# Swapping residues in a minibinder against an ester cyclase

The target was an ester cyclase from a Rubrobacteraceae bacterium.

Target sequence: MSEENKAMVRRMVEGINAGNVEGTVDELFAPRAARRVKRLFAEFYAAFPDWREEIVELVAEGNTVAGRFRCSGTHRGEFLGEAPTGKRMEVEEVFFLRAEGGRFVDFWALEDSLGRLRQLGLVPSRSGRSKEADPA

Starting binder: SKTLIYDVYVPTNGEELSPEEMSDVAEVMGRMLKYRIKRWYREEFDNDDADVEVTATVKQVKYNGQSYLHIRFLVVIDDDDDDN

The two are predicted to dock like this:
């Protein structure tokens, strides 16, 4: 069960990286959770057509699998209405997924939103603030 | 019209942000929230014309020894097609 749930996460990442999110999510997620995941990745693929997901760490216990992931991409499309910056981002995220009957029925996620905004230049980095202008 | 409140906690990993930095983050995330809400109205109600206003207050808080930006979004939605 724990090994099966980890294998499901590995297949999900494989599908994401192969550009087959919809088919993979329909296989691995119950319908309500699948809609949530598809919407999430539709946002990411719209902004980052080269989106990649890498598993950093997986742990599983009972019906729960938790993953720490590194995601990356180039901001070439609109990101939730924000014009593309052309910048690369690479940030970590965490997902907790709960499985029932061989499918994920729910998930919780946390991501490094501040890091992504800074890397994309959607907010100034510390090195890009006015203090830089004075000493240099 | 409808009024909604969203509370968001953004980890800062011990970094102290200036008021300007906090405002910049809240502003960008507020625009993204507005985009998502307009998309939700289009998808759930077939309504492309919802007028959505988002304002934010932001402060840095500590919770269990960890630092976050606490961003409270006040969202006002007026969808002209629906009088309640």

All structures and changes in binding described here came from computation, not measurement.

1. The first variant put threonine in place of the binder's loop residue Ser18 and phenylalanine in place of its strand residue Tyr68. Neither old residue had a steady target contact. Predicted recognition of the target was better, and this became the current lead. Thr18 still made no lasting contact, while Phe68 grazed the target's Leu110. Losing the hydroxyl may suit that nonpolar neighbour, but so faint a contact hardly explains the gain.

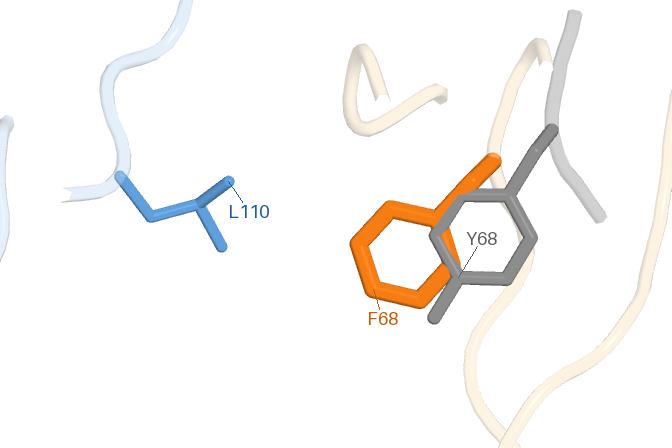
Phenylalanine in place of Tyr68 with the target's Leu110; close-ups show old side chains in gray, new ones in orange and target residues in blue. In every panel, a dashed line is a polar contact in that particular model; the text follows the consensus of the predictions, so the two can differ.

2. Next came histidine in place of Pro11, leucine in place of Glu16 and isoleucine in place of Leu17. Pro11, in the first strand, had rested on the target's Leu110. In the following loop, Glu16 had made a backbone hydrogen bond to the target's Arg126, and Leu17 had packed against its Leu114. With the current lead as baseline, predicted affinity fell sharply. His11 and Ile17 only brushed the target's Leu114 and Arg118, respectively, Leu16 made no steady contact, and the binder's Glu15 lost its salt bridge to Arg126. The whole segment had probably loosened.

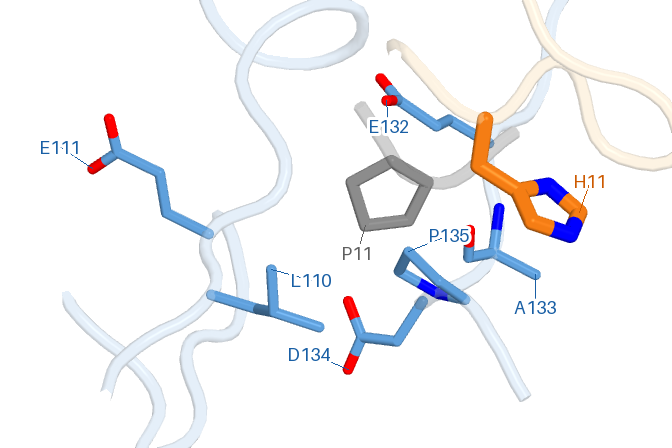
Histidine in place of Pro11, with target residues including Leu110 and Glu111.

3. This variant had isoleucine in place of Leu17, tyrosine in place of Glu21 and glutamine in place of Glu44. Leu17 had contacted the target's Leu114, while the helix residues Glu21 and Glu44 had respectively paired with its Arg126 and skimmed its Arg39. From what the model said, binding was likely much diminished. No reliable complex emerged. Tyrosine cannot replace a negative charge, and isoleucine branches closer to the backbone than leucine, so either could have upset the fit.

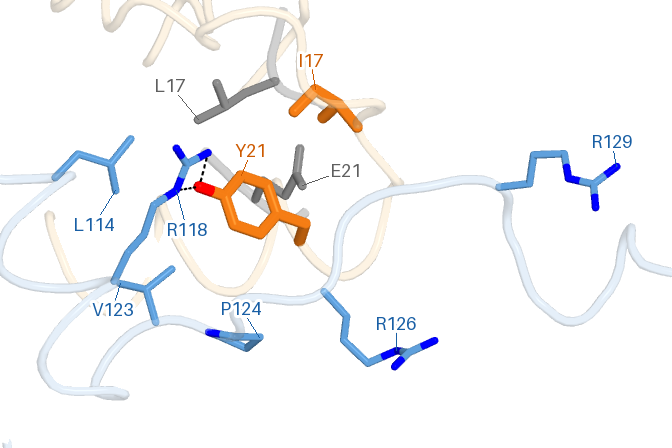
Tyrosine in place of Glu21 and isoleucine in place of Leu17, with target residues including Leu114, Arg118 and Arg126.

4. The swaps were threonine in place of Val10, arginine in place of Pro11 and lysine in place of Arg39. Val10 and Pro11 had packed against the target's Leu114 and Leu110, and the binder's helical Arg39 had formed a salt bridge with the target's Glu43. In the prediction, the swaps appeared to compromise binding. Thr10 kept its packing and hydrogen-bonded to the target's backbone at Ser113 and Leu114, but Arg11 left Leu110 and Lys39 held no partner. The binder's Leu17 also lost its packing. These losses apparently outweighed the new bonds and some added helix contacts.

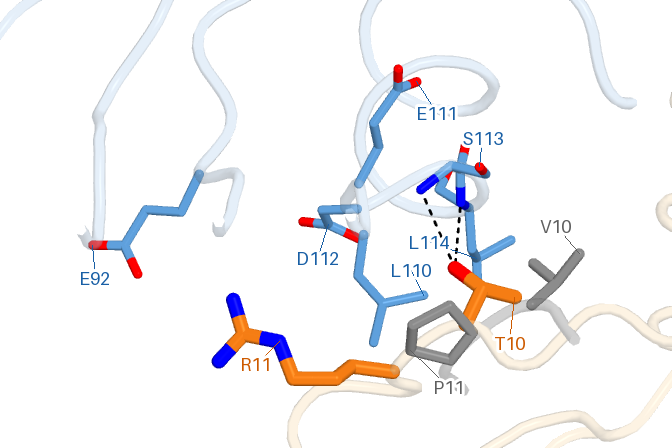
Threonine in place of Val10 and arginine in place of Pro11, with target residues including Leu110, Ser113 and Leu114.

5. Here the binder took glutamine in place of Glu15, tyrosine in place of Val28 and serine in place of Tyr35. The loop's Glu15 had bridged the target's Arg118 and Arg126. On the helix, Val28 had met the target's Leu122 and Val123, and Tyr35 its Leu80 and Gly81. So edited, the binder was expected to bind far less strongly. Its position on the target could not be settled. Lost charge, crowding at 28 and a missing ring at 35 were all plausible causes.

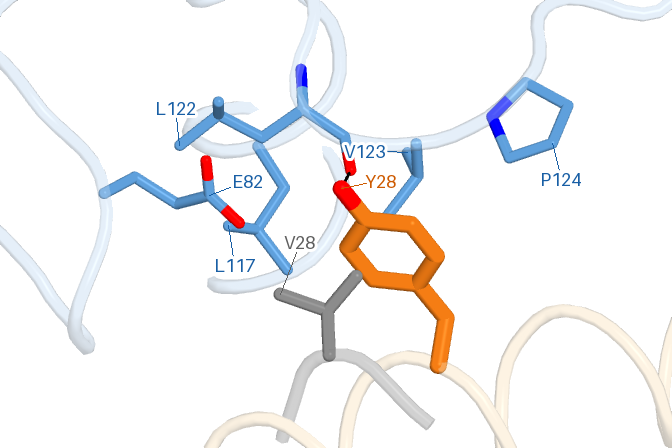
Tyrosine in place of Val28, with target residues including Leu117, Leu122 and Val123.

6. This variant carried methionine in place of Glu15, tyrosine in place of Glu16 and phenylalanine in place of Tyr35. Both glutamates had engaged the target's Arg126, Glu15 also its Arg118, and Tyr35 had covered its Leu80 and Gly81. Predicted recognition was far poorer. Phe35 kept the old contacts, but Met15 merely leaned on Arg126 and Tyr16 grazed the target's Arg129. The binder's Glu21 lost its salt bridge, and its Pro11 and Leu17 their packing, suggesting that the altered loop had unsettled its neighbours.

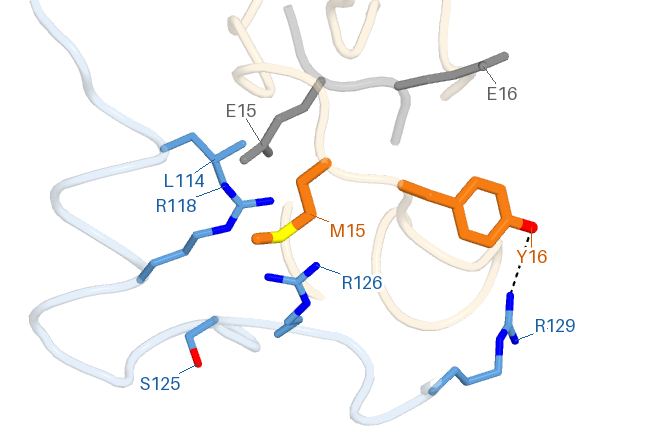
Methionine in place of Glu15 and tyrosine in place of Glu16, with target residues including Arg118, Arg126 and Arg129.

7. The binder next received tyrosine in place of Glu15, phenylalanine in place of Tyr35 and methionine in place of Phe68. The old residues had contacted, in order, the target's Arg118 and Arg126, its Leu80 and Gly81, and, faintly, its Leu110. Against the current lead, computed affinity dropped steeply. Phe35 packed as before, Tyr15 and Met68 found no steady partner, and the binder's Glu21 again let go of Arg126. An acid at 15 may help hold that arginine where Glu21 can reach it.

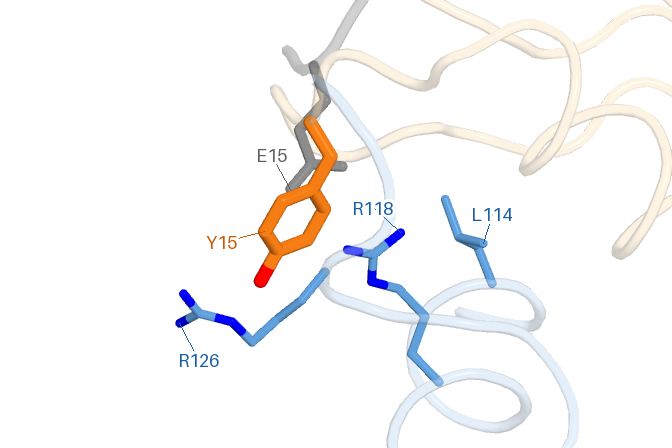
Tyrosine in place of Glu15, with the target's Leu114, Arg118 and Arg126.

8. These swaps were glutamine in place of Arg36, phenylalanine in place of Trp40 and isoleucine in place of Phe68. The helix's Arg36 had paired with the target's Glu43 and lain against its Leu80. Trp40 had no steady target contact, and Phe68 had brushed the target's Leu110. According to the model, binding likely suffered greatly. Gln36 retained the packing without the salt bridge, Phe40 and Ile68 made no lasting contact, and the binder's Val10 left the target's Leu114. The lost charge was a likely contributor, though the smaller side chains might also have disturbed the binder's fold.

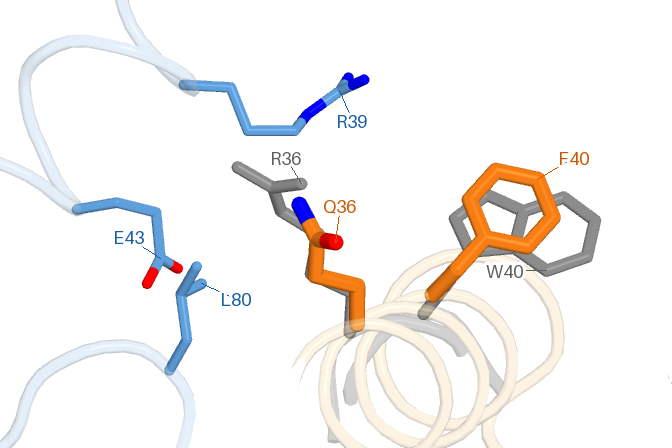
Glutamine in place of Arg36 and phenylalanine in place of Trp40, with the target's Arg39, Glu43 and Leu80.

9. This variant combined phenylalanine in place of Tyr35 with valine in place of Asp82. Tyr35 had rested on the target's Leu80 and Gly81, while Asp82, in the binder's tail, had no steady partner. The pair appeared neutral for predicted binding and was not carried forward. Phe35 kept its packing and also reached the target's Glu78, and Val82 stayed uninvolved. The ring at 35 therefore seemed to matter more than its hydroxyl.

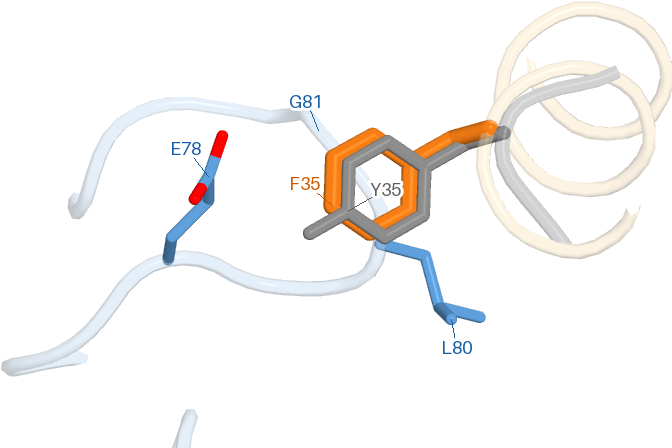
Phenylalanine in place of Tyr35, with the target's Glu78, Leu80 and Gly81.

10. The binder was given phenylalanine in place of Asn13, isoleucine in place of Glu16 and phenylalanine in place of Tyr35. The loop's Asn13 had skimmed the target's Asp112, Glu16 had bonded through the backbone to its Arg126, and Tyr35 had met its Leu80 and Gly81. With these swaps it was predicted to bind more strongly, and it became the current lead. Phe13 packed against Asp112, while Ile16 and Phe35 preserved the old contacts. A backbone bond needs no acidic side chain, which may explain the tolerance of Ile16. The broader surface at 13 may have helped, but no swap was isolated.

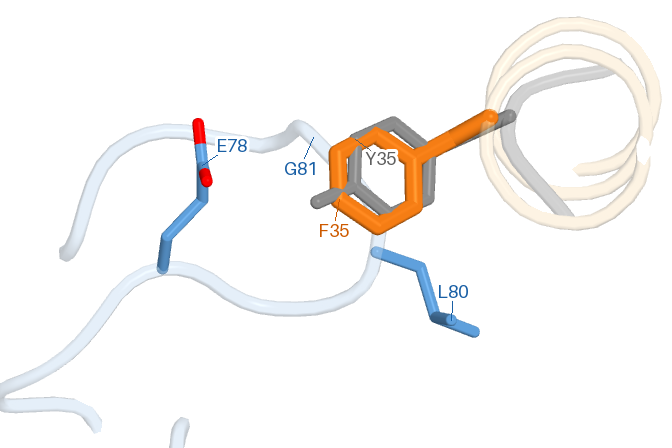
Phenylalanine in place of Tyr35, with the target's Glu78, Leu80 and Gly81.

11. Next were glutamate in place of Leu17, isoleucine in place of Met32 and alanine in place of Arg36. Leu17 had contacted the target's Leu114, the helix's Met32 its Phe79, Leu80 and Glu82, and Arg36 its Glu43 and Leu80. Modelled recognition was much poorer, with no dependable binding arrangement. Putting charge on a nonpolar contact, shortening a flexible side chain and removing a salt bridge could each have contributed.

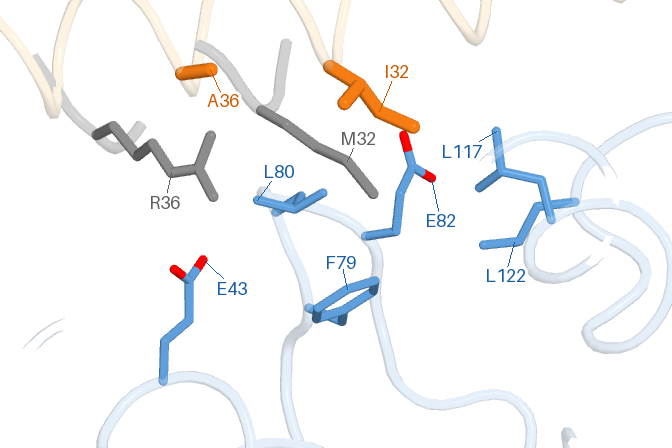
Isoleucine in place of Met32 and alanine in place of Arg36, with target residues including Glu43, Phe79 and Leu80.

12. This variant had methionine in place of Glu15 and proline in place of Arg36. Glu15 had formed salt bridges with the target's Arg118 and Arg126, and Arg36 with its Glu43. Relative to the current lead, predicted affinity was far lower, and the binder could not be placed with confidence. Charge pairing was removed at both ends of the interface, and proline, lacking a backbone amide hydrogen, probably also distorted the helix.

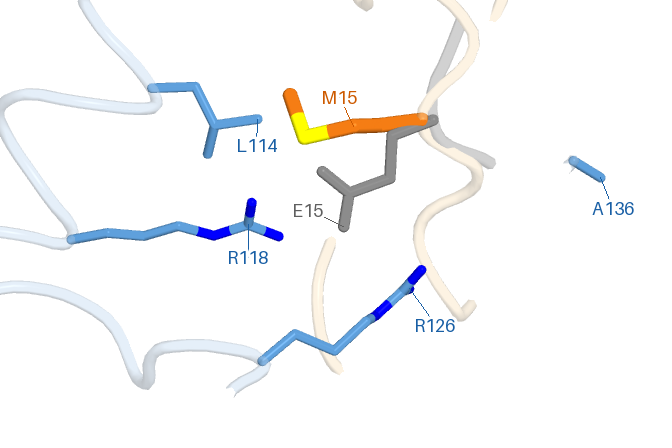
Methionine in place of Glu15, laid onto the earlier design's pose, with target residues including Arg118 and Arg126.

13. The swaps were phenylalanine in place of Glu21, which had paired with the target's Arg126, and tyrosine in place of Phe35, which had covered its Leu80 and Gly81. The model suggested that binding was severely weakened, and it gave no trustworthy complex. Because Tyr35 had served in earlier leads, losing the acid at 21 was the likelier cause.

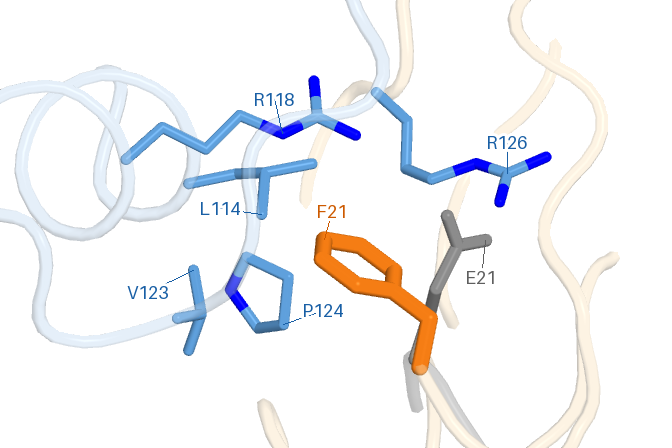
Phenylalanine in place of Glu21, with target residues including Arg118 and Arg126.

14. Here the binder took phenylalanine in place of Leu17, proline in place of Val28 and glutamine in place of Met29. These had packed, in order, against the target's Leu114, its Leu122 and Val123, and its Leu117. Computed binding appeared badly compromised. Phe17 and Gln29 kept their partners, but Pro28 only grazed its own, and the binder's Phe13 and Asp24 lost packing against the target's Asp112 and Val123. Proline may have bent the helix, and polar glutamine probably suited the hydrophobic patch poorly.

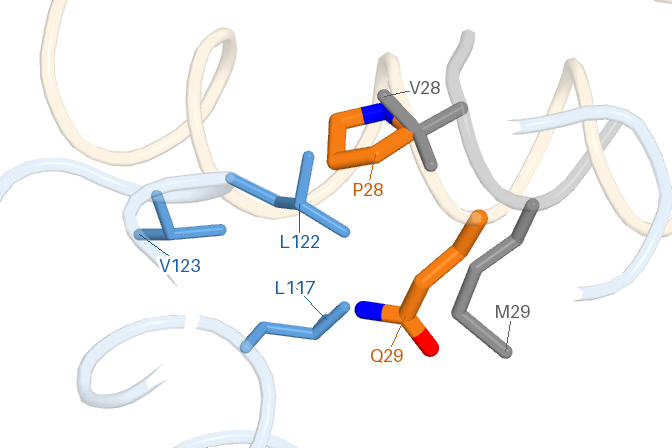
Proline in place of Val28 and glutamine in place of Met29, with the target's Leu117, Leu122 and Val123.

15. This variant put proline in place of Val10, which had touched the target's Leu114, and leucine in place of Phe35, which had lain on its Leu80 and Gly81. The edited binder was expected to bind much less strongly, and its placement remained uncertain. Proline may have disrupted the strand, while leucine lacks the flat face that a ring can lay against glycine.

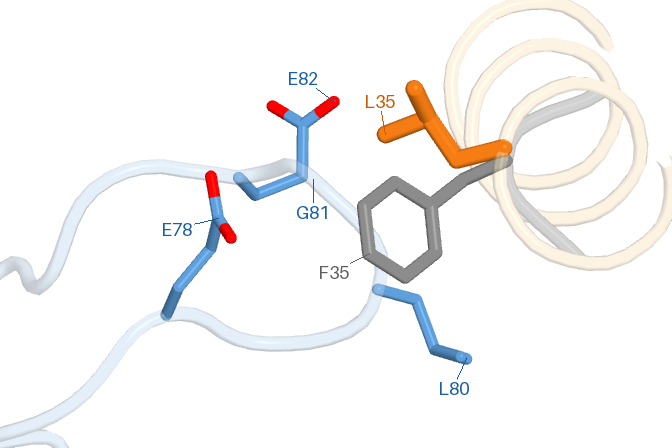
Leucine in place of Phe35, laid onto the earlier design's pose, with the target's Glu78, Leu80, Gly81 and Glu82.

16. The binder received histidine in place of Phe13, which had packed against the target's Asp112, and arginine in place of Lys34, a helix residue without steady target contact. Predicted recognition was essentially intact, and the current lead stayed. His13 kept the packing and hydrogen-bonded to Asp112, Arg34 remained uninvolved, and the binder's Met29 reached the target's Ser113. Either ring seemed acceptable at 13, perhaps because the new bond merely replaced bonds to water.

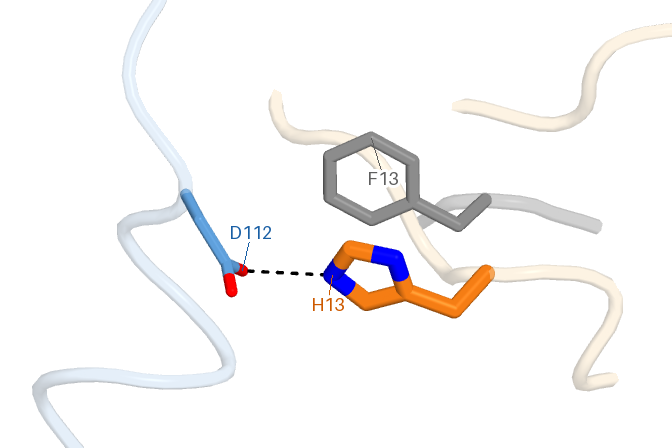
Histidine in place of Phe13, with the target's Asp112.

The best design overall was variant 10, which carried Phe13, Ile16, Thr18, Phe35 and Phe68. It had a confidently modelled interface and was predicted to bind better than the starting binder.

Final binder: SKTLIYDVYVPTFGEILTPEEMSDVAEVMGRMLKFRIKRWYREEFDNDDADVEVTATVKQVKYNGQSFLHIRFLVVIDDDDDDN

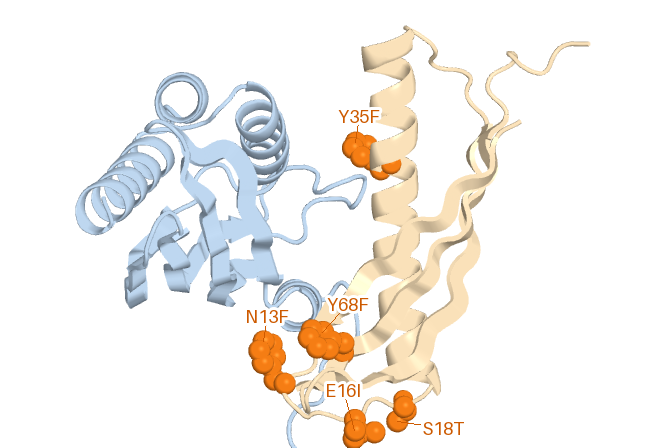
The whole final complex, with the target in pale blue, the binder in pale orange and side chains that differ from the start as orange spheres.

The predictions favored a binder with charged anchors on either side of a hydrophobic centre. At one end, its acidic Glu15 and Glu21 held the target's Arg126, with Glu15 also reaching Arg118. At the other, its basic Arg36 and Arg39 paired with the target's Glu43. Further salt bridges joined the binder's Arg31 to the target's Glu82, and the binder's Glu43 to the target's Arg39.

Between the anchors, the predictions favored keeping the binder's nonpolar Val10, Pro11, Leu17, Val28, Met29 and Met32 against the target's Phe79, Leu80, Leu110, Leu114, Leu117, Leu122 and Val123. They also favored rings at binder positions 13 and 35, over the target's Asp112 and its Leu80 and Gly81, and the backbone bond from position 16 to the target's Arg126. They disfavored variants that removed charge at 15, 21 or 36, replaced Pro11 or Leu17, or introduced proline into the helix or first strand. Since the swaps always came in groups, each single-position preference remained an inference.